Mutating a minibinder against an SMI1/KNR4 family protein

The starting design is a 69-residue, largely helical minibinder with no reliably predicted position on its target, an SMI1/KNR4 family protein from Stenotrophomonas. All structures and outcomes here are computed, from models assessed at the binding interface, rather than measured.

Target: MTPIEQFHKQIWAALGPVDEAAFEAIAAQPPSDAEVQAVEAVLDAPLPPEFVAFSRKSNGLLVVARTELWPEPELYSVGPAWKSWRGVMLFGFDTGDLPEWASLTTAAAALRDLEVEGVAPVFKVLGDHDRIWGVDRDGGSVLVMDGEIQRLDAPIAELYAAEIAELMDRQQEYVRTAPKR

Starting design: MRRELTKEEIASIWARQGVIEYADAEGTDDPEELREYYLEQYEEILAKLLKLPHTYTVDLSEFSEEAEQ

This is the structural model for those sequences.
């Protein structure tokens, strides 16, 4: 099994259990070759080729909880209640329809502002301002937290799958503790 | 039975996440000031997103079928 095939199967296995009655999935347009090259030229580490191949099918994939089962808090609610972590987002290539906060370029600039070098961002949990997962120049998985790099042993797709599983656990906890009516 | 999201629904999903991720309303205890600030941020972001081309939805059931291989 090629690395691209393995990555696709790992992502698809992570997303298979996700209940579409509870979650939405959206993506931006597939990037052109020029758009891919432009992003790769400004990153401080190579993206995994398997992630790039996946993104050509589902650019900037966002998985987020539906409001029917997990209502959004009031927009004026200050600060992240930890219950605002209602999604997981793969950063995407800059296409005309990708919001800037979802782009690889914006995430890379944020890492640069934190003086983090040698890391390409890959994904984050929505509402979580402290952590970005990515890869280093050797293709090793890293977690960037508060400007510090933590090197991780698991492949990036497994780390993504773990955060999708955590998202599902948070959704179940919300449903379990919601007021009965 | 999942329906296809409209451009406006997709933009609203992204606009809310944009406010959560990037709006900076540090430190105030005044609920009205916070409400006004976040509503202004939301409206600004939503207006920008509605000018973008249509973003599409991904059918999660495709992943379930592939995962069973």
């Amino acid at each position: 099994m090629t690395p691209i095939e393995q990555f696709h199967k790992q992502i698809w296995a992570a997303l298979g259990p996700v209940d579409e009655a509870a979650f939405e999935a959206i993506a931006a347009q597939p990037p052109s070759d020029a758009e891919v090259q432009a992003v790769e030229a400004v990153l401080d580490a190579p993206l995994p080729p398997e992630f790039v191949a996946f993104s050509r099918k589902s650019n900037g994939l966002l998985v987020v909880a539906r409001t029917e089962l997990w209502p959004e808090p009031e927009l004026y609610s200050v600060g992240p209640a930890w219950k605002s972590w209602r999604g997981v987002m793969l950063f995407g290539f800059d296409t005309g329809d990708l919001p800037e906060w979802a782009s690889l370029t914006t995430a890379a600039a944020a890492l640069r502002d934190l003086e983090v070098e040698g890391v390409a961002p890959v994904f984050k949990v929505l509402g979580d301002h402290d952590r970005i997962w990515g890869v280093d120049r050797d293709g090793g998985s890293v977690l960037v937290m508060d400007g510090e790099i933590q090197r991780l042993d698991a492949p990036i797709a497994e780390l993504y799958a773990a955060e999708i599983a955590e998202l599902m656990d948070r959704q179940q906890e919300y449903v379990r503790t919601a007021p009965k009516r | 039975m999942r329906r296809e999201l409209t451009k406006e629904e997709i933009a609203s999903i992204w606009a809310r996440q944009g406010v959560i991720e990037y709006a900076d309303a540090e430190g105030t205890d005044d609920p009205e000031e916070l409400r006004e600030y976040y509503l202004e941020q939301y409206e600004e972001i939503l207006a920008k997103l509605l000018k973008l081309p249509h973003t599409y939805t991904v059918d999660l059931s495709e992943f379930s079928e592939e995962a069973e291989q």

Each mutant is made from, and compared with, the working design, the best so far. Its mutations are discarded unless stated otherwise.

1. With R to K at position 2, I to L at 45 and Y to F at 56, the mutant is predicted to bind about as well as the starting design. L45 rests on target W101 and F56 on target A28, Q29 and D97, while K2 finds no steady partner. These hydrophobic contacts bring no clear advantage.

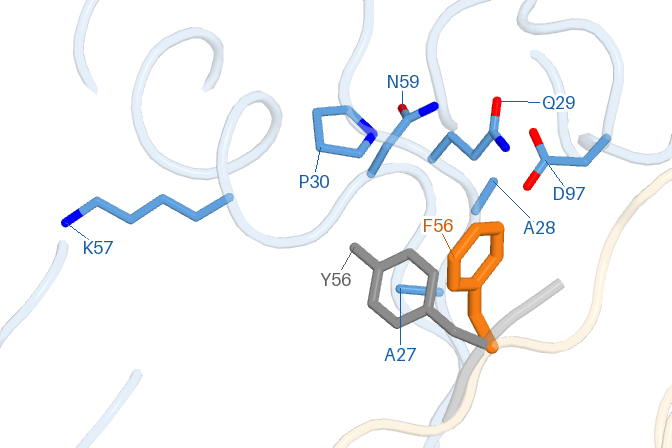
Y to F at position 56 near target A28, Q29 and D97, with the old side chain gray, the new one orange and target residues blue, as in all close-ups. Only one of the repeated predictions is pictured each time, with dashes for its possible hydrogen bonds; a bond that most other predictions lack is treated as absent in the text.

2. The predicted effect of L to E at position 39 is a large improvement in target engagement. The binder now settles into a defined pose, yet E39, in helix 2, makes no steady target contact. The benefit is presumably indirect: a charged side chain may favor this fold or discourage competing placements. This mutant becomes the working design.

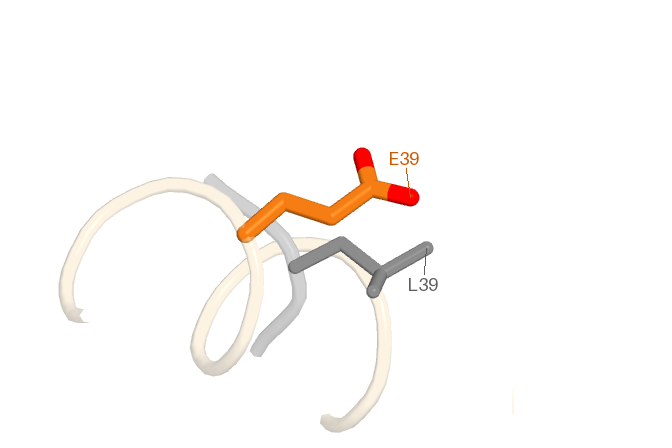
L to E at position 39, superimposed, with no target residue close enough to draw.

3. Introduced together, L to P at position 49 and E to D at 66 are a predicted setback for binding. L49 loses its packing on target D97, and the shorter D66 no longer reaches target W12. Proline may also disturb helix 2, so either mutation could be responsible.

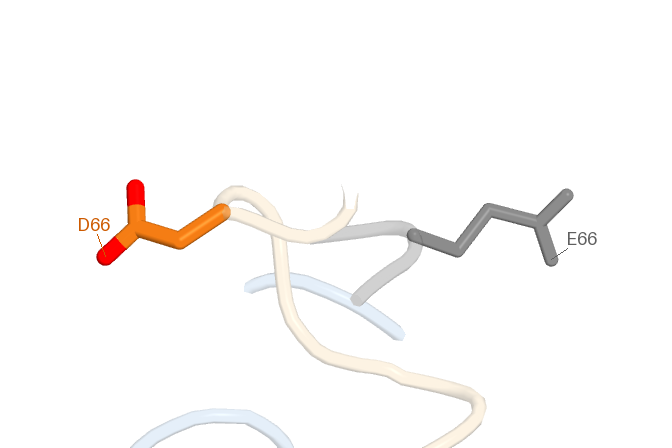
E to D at position 66, superimposed, with no target residue close enough to draw.

4. With R to W at position 2, G to W at 18 and E to H at 21, binding would probably be severely compromised. No reliable pose remains. In helix 1, E21 had formed a salt bridge with target K124, hydrogen-bonded to the target's G127 backbone and packed on its W101 and L126. Losing that anchor, or crowding target W101 with tryptophan at 18, could outweigh removing R2's positive charge near target R66.

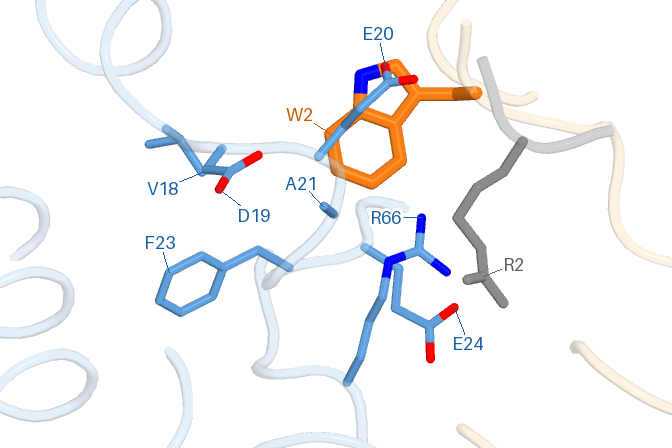
R to W at position 2, overlaid near target E20, E24 and R66.

5. Applied to the working design, E to L at position 21, Y to E at 56 and E to K at 66 are predicted to disfavor binding. L21 keeps contact with target W101 but cannot pair with target K124. E56 loses the backbone hydrogen bond to target A27 and packing on target Q29 and P30. K66 still lies on target W12, making the other two mutations likelier causes.

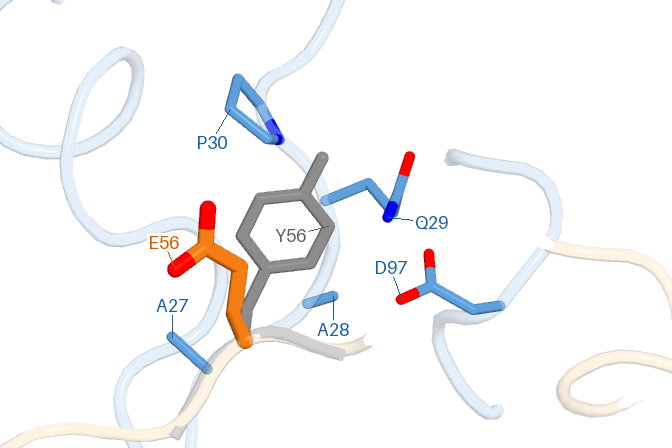
Y to E at position 56 near target A27, A28, Q29 and P30.

6. The mutant with R to Y at position 16 and Y to Q at 37 is probably a looser binder than the working design. Y16 trades a salt bridge with target E72 for packing on target E72, P73 and L75 and a hydrogen bond to that proline's backbone. Q37 loses a faint contact with target W101. The pose shifts, pulling binder W14 off target I26, so the cost may lie away from either mutation.

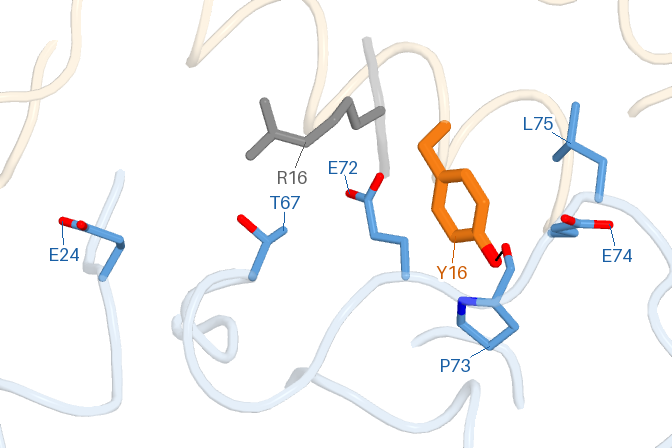
R to Y at position 16 near target E72, P73 and L75.

7. Carrying D to N at position 24 and L to S at 52, the mutant is a stronger predicted binder. N24 still packs on target H129, though D24's hydrogen bonds to it are lost. In the loop, S52 replaces packing on target Q29 and D97 with a hydrogen bond to that glutamine. A small polar residue may suit this polar patch, but neither mutation is tested alone. Both enter the working design.

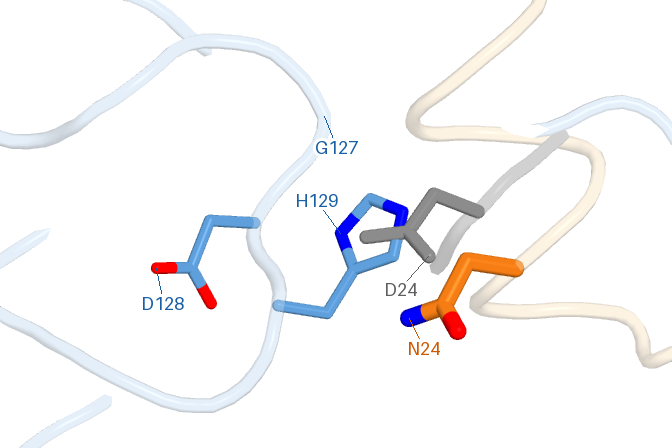
D to N at position 24 near target G127, D128 and H129.

8. The modelled effect of T to S at position 57, S to A at 64 and E to R at 66 is improved target engagement. S57, like the threonine, only grazes target A25. In helix 3, A64 now packs on target G16, R66 keeps the contact with target W12, and binder A67 joins it there. Alanine favors helices and arginine can lie along an aromatic ring, so this helix may sit better. All three mutations are kept.

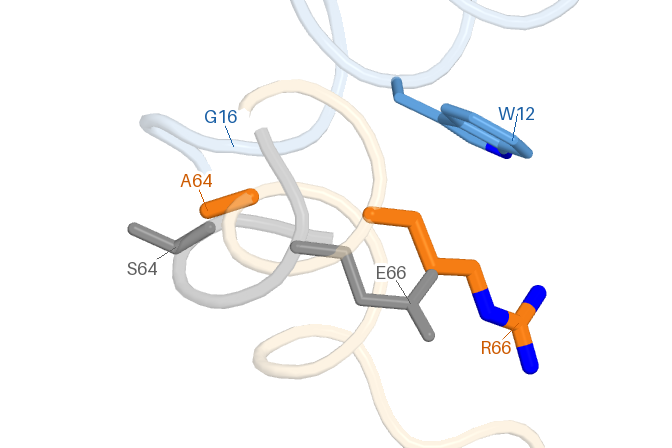
E to R at position 66 and S to A at 64 near target W12 and G16.

9. Together, I to V at position 20, H to G at 54 and Y to K at 56 are an expected setback for binding. V20 remains peripheral, near target G127. G54 loses the histidine's hydrogen bonds to the target backbone at A27 and A28. K56 keeps the backbone pairing with target A27 but loses the tyrosine's packing on target A28 and D97 and its hydrogen bond to that aspartate. The loop's grip probably suffers.

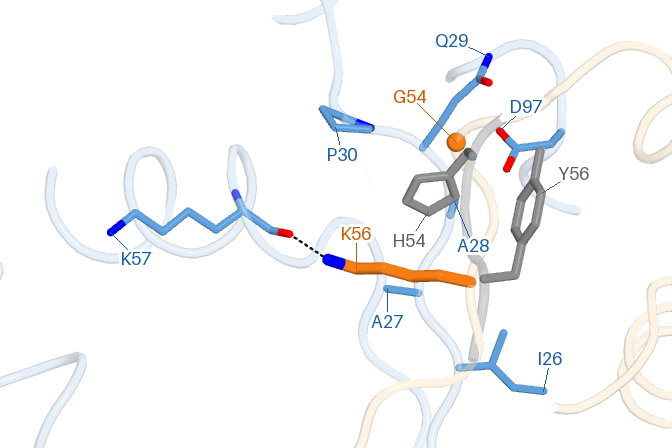
Y to K at position 56 and H to G at 54 near target A27, A28 and D97.

10. Given Y to F at position 38, H to G at 54 and E to A at 68, binding would probably be about unchanged. Positions 38 and 68 make no steady target contact before or after. G54 again loses the histidine's bonds, but binder T55 and Y56 gain contacts with target Q29, perhaps compensating. H54 thus seems dispensable in this setting.

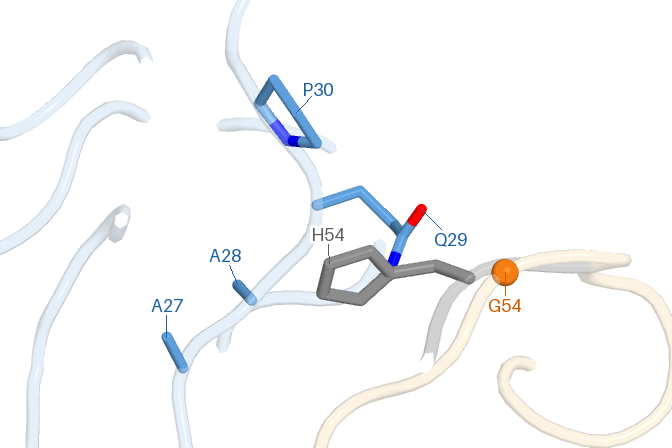
H to G at position 54 near target A27, A28 and Q29.

11. Applying R to N at position 3, Y to K at 56 and D to V at 59 is predicted to disfavor binding. N3 and V59 remove like charges near target R66 and E20, respectively. K56 reaches the target's K57 backbone but leaves its A28 and D97, and binder K48, S52 and H54 lose hydrogen bonds. Any electrostatic relief appears insufficient.

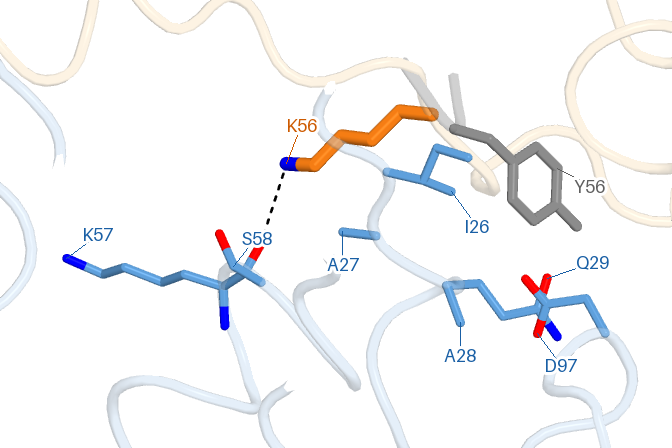
Y to K at position 56 near target A27, K57 and D97.

12. With I to V at position 20, L to V at 49 and Y to K at 56, binding is probably indistinguishable from the working design's. The valines only brush the target, V20 at S84 and G127, V49 at D97. K56 again sheds the tyrosine's contacts, while binder E21 and N24 gain hydrogen bonds to the target's G127 backbone. Those gains also appear in mutant 9, so the contacts do not explain the different outcome.

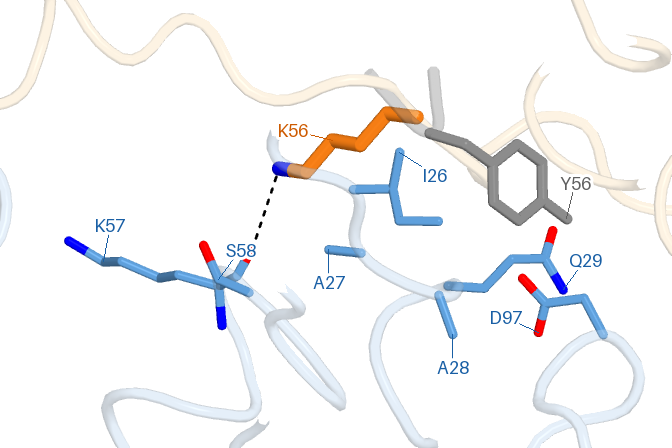
Y to K at position 56 near target A27, A28 and D97.

13. The mutant with Y to K at position 56 alone is a weaker predicted binder. Backbone pairing with target A27 survives, but contacts with target A28 and D97 go, as do hydrogen bonds from binder K48, S52 and H54 to target G96, Q29 and A27, respectively. The ring seems to organize its neighbors, a role lysine does not fill despite the nearby acid.

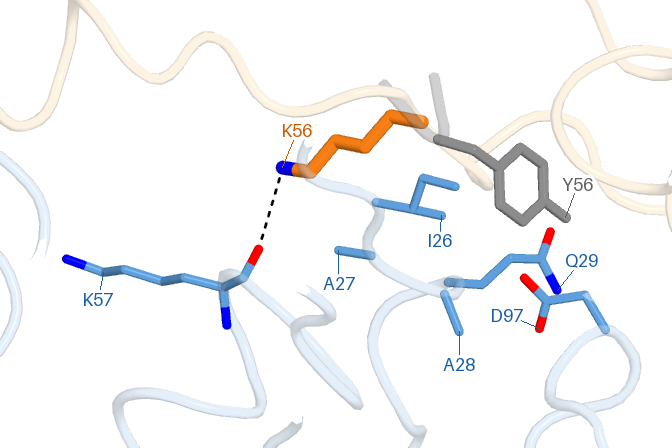
Y to K at position 56 near target A28, Q29 and D97.

14. The computed effect of V to I at position 58 and R to E at 66 is reduced target engagement. I58 keeps the backbone bond to target A25 and packing on target A25 through A27, but loses target L61. E66 still touches target W12. The larger isoleucine may fit poorly, or the reversal may undo part of mutant 8's gain.

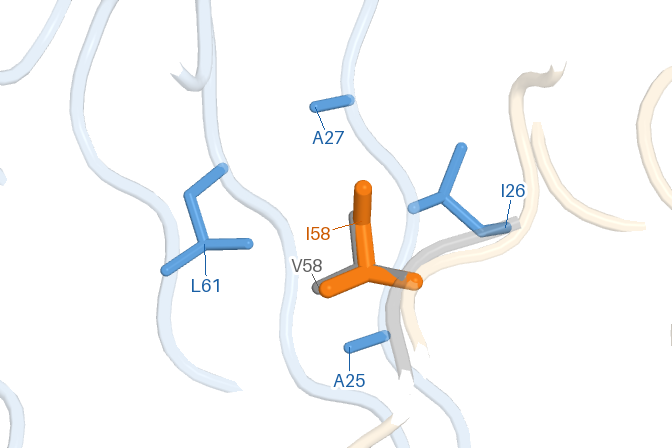
V to I at position 58 near target A25, I26, A27 and L61.

15. Introducing R to A at position 16 and D to V at 59 is predicted to be neutral for binding. A16 gives up the salt bridge with target E72 and packing on target L75. V59 removes a negative charge near target E20, which gains a hydrogen bond from binder S61. The effects may cancel, or both may be small.

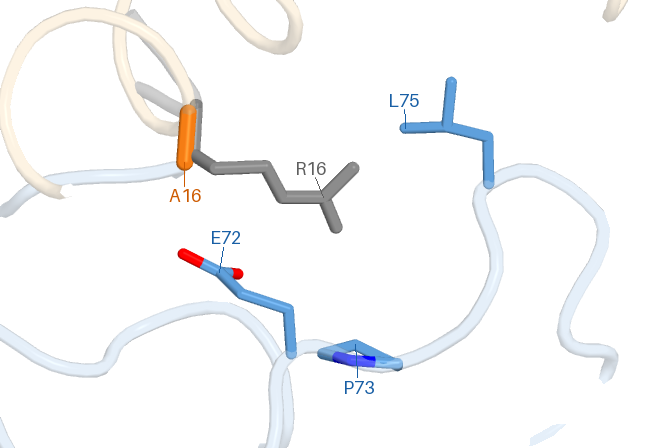
R to A at position 16 near target E72, P73 and L75.

16. With Y to K at position 56 and D to V at 59, binding would probably be compromised. V59 merely grazes target E20, while K56 brings the same losses as in mutant 13. Removing the like charge apparently cannot replace the tyrosine.

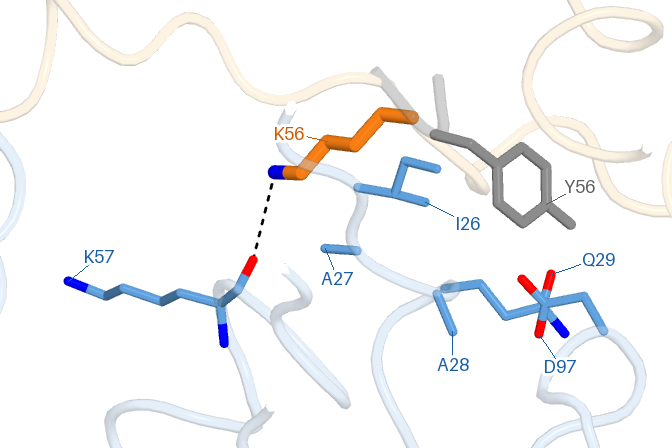
Y to K at position 56 near target A27, A28 and D97.

The best design overall is mutant 8, which combines the mutations of mutants 2, 7 and 8. It has a confidently modelled interface and is predicted to bind far better than the starting design.

Final design: MRRELTKEEIASIWARQGVIEYANAEGTDDPEELREYYEEQYEEILAKLLKSPHTYSVDLSEFAERAEQ

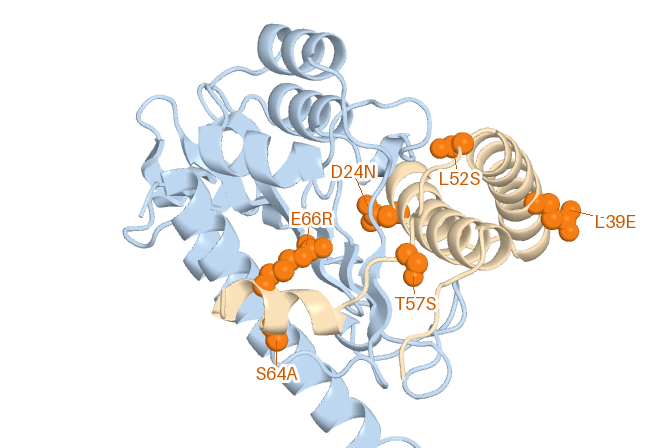
The final complex, target pale blue and binder pale orange, with side chains that differ from the start as orange spheres.

The predictions favor a binder that holds three regions. In helix 1, hydrophobic I10, I13 and W14 cover target I26, W14 also reaches target W101, and acidic E21 pairs with target K124. In the loop, Y56 and V58 pair with the target backbone at A27 and A25. Tyrosine at 56 has the most direct support, while valine at 58 and a small polar residue at 52 are favored in combined changes. In helix 3, F63, R66 and A67 surround target W12, and small A64 meets target G16. Away from the interface, glutamate at 39 gives the largest predicted gain.

The predictions generally disfavor lysine at 56. Proline at 49, tryptophan at 18, replacement of E21 and acidic residues at 56 or 66 also warrant caution, though none is tested alone. Removing like charges at 3 and 59 shows no net predicted benefit in the combinations tried.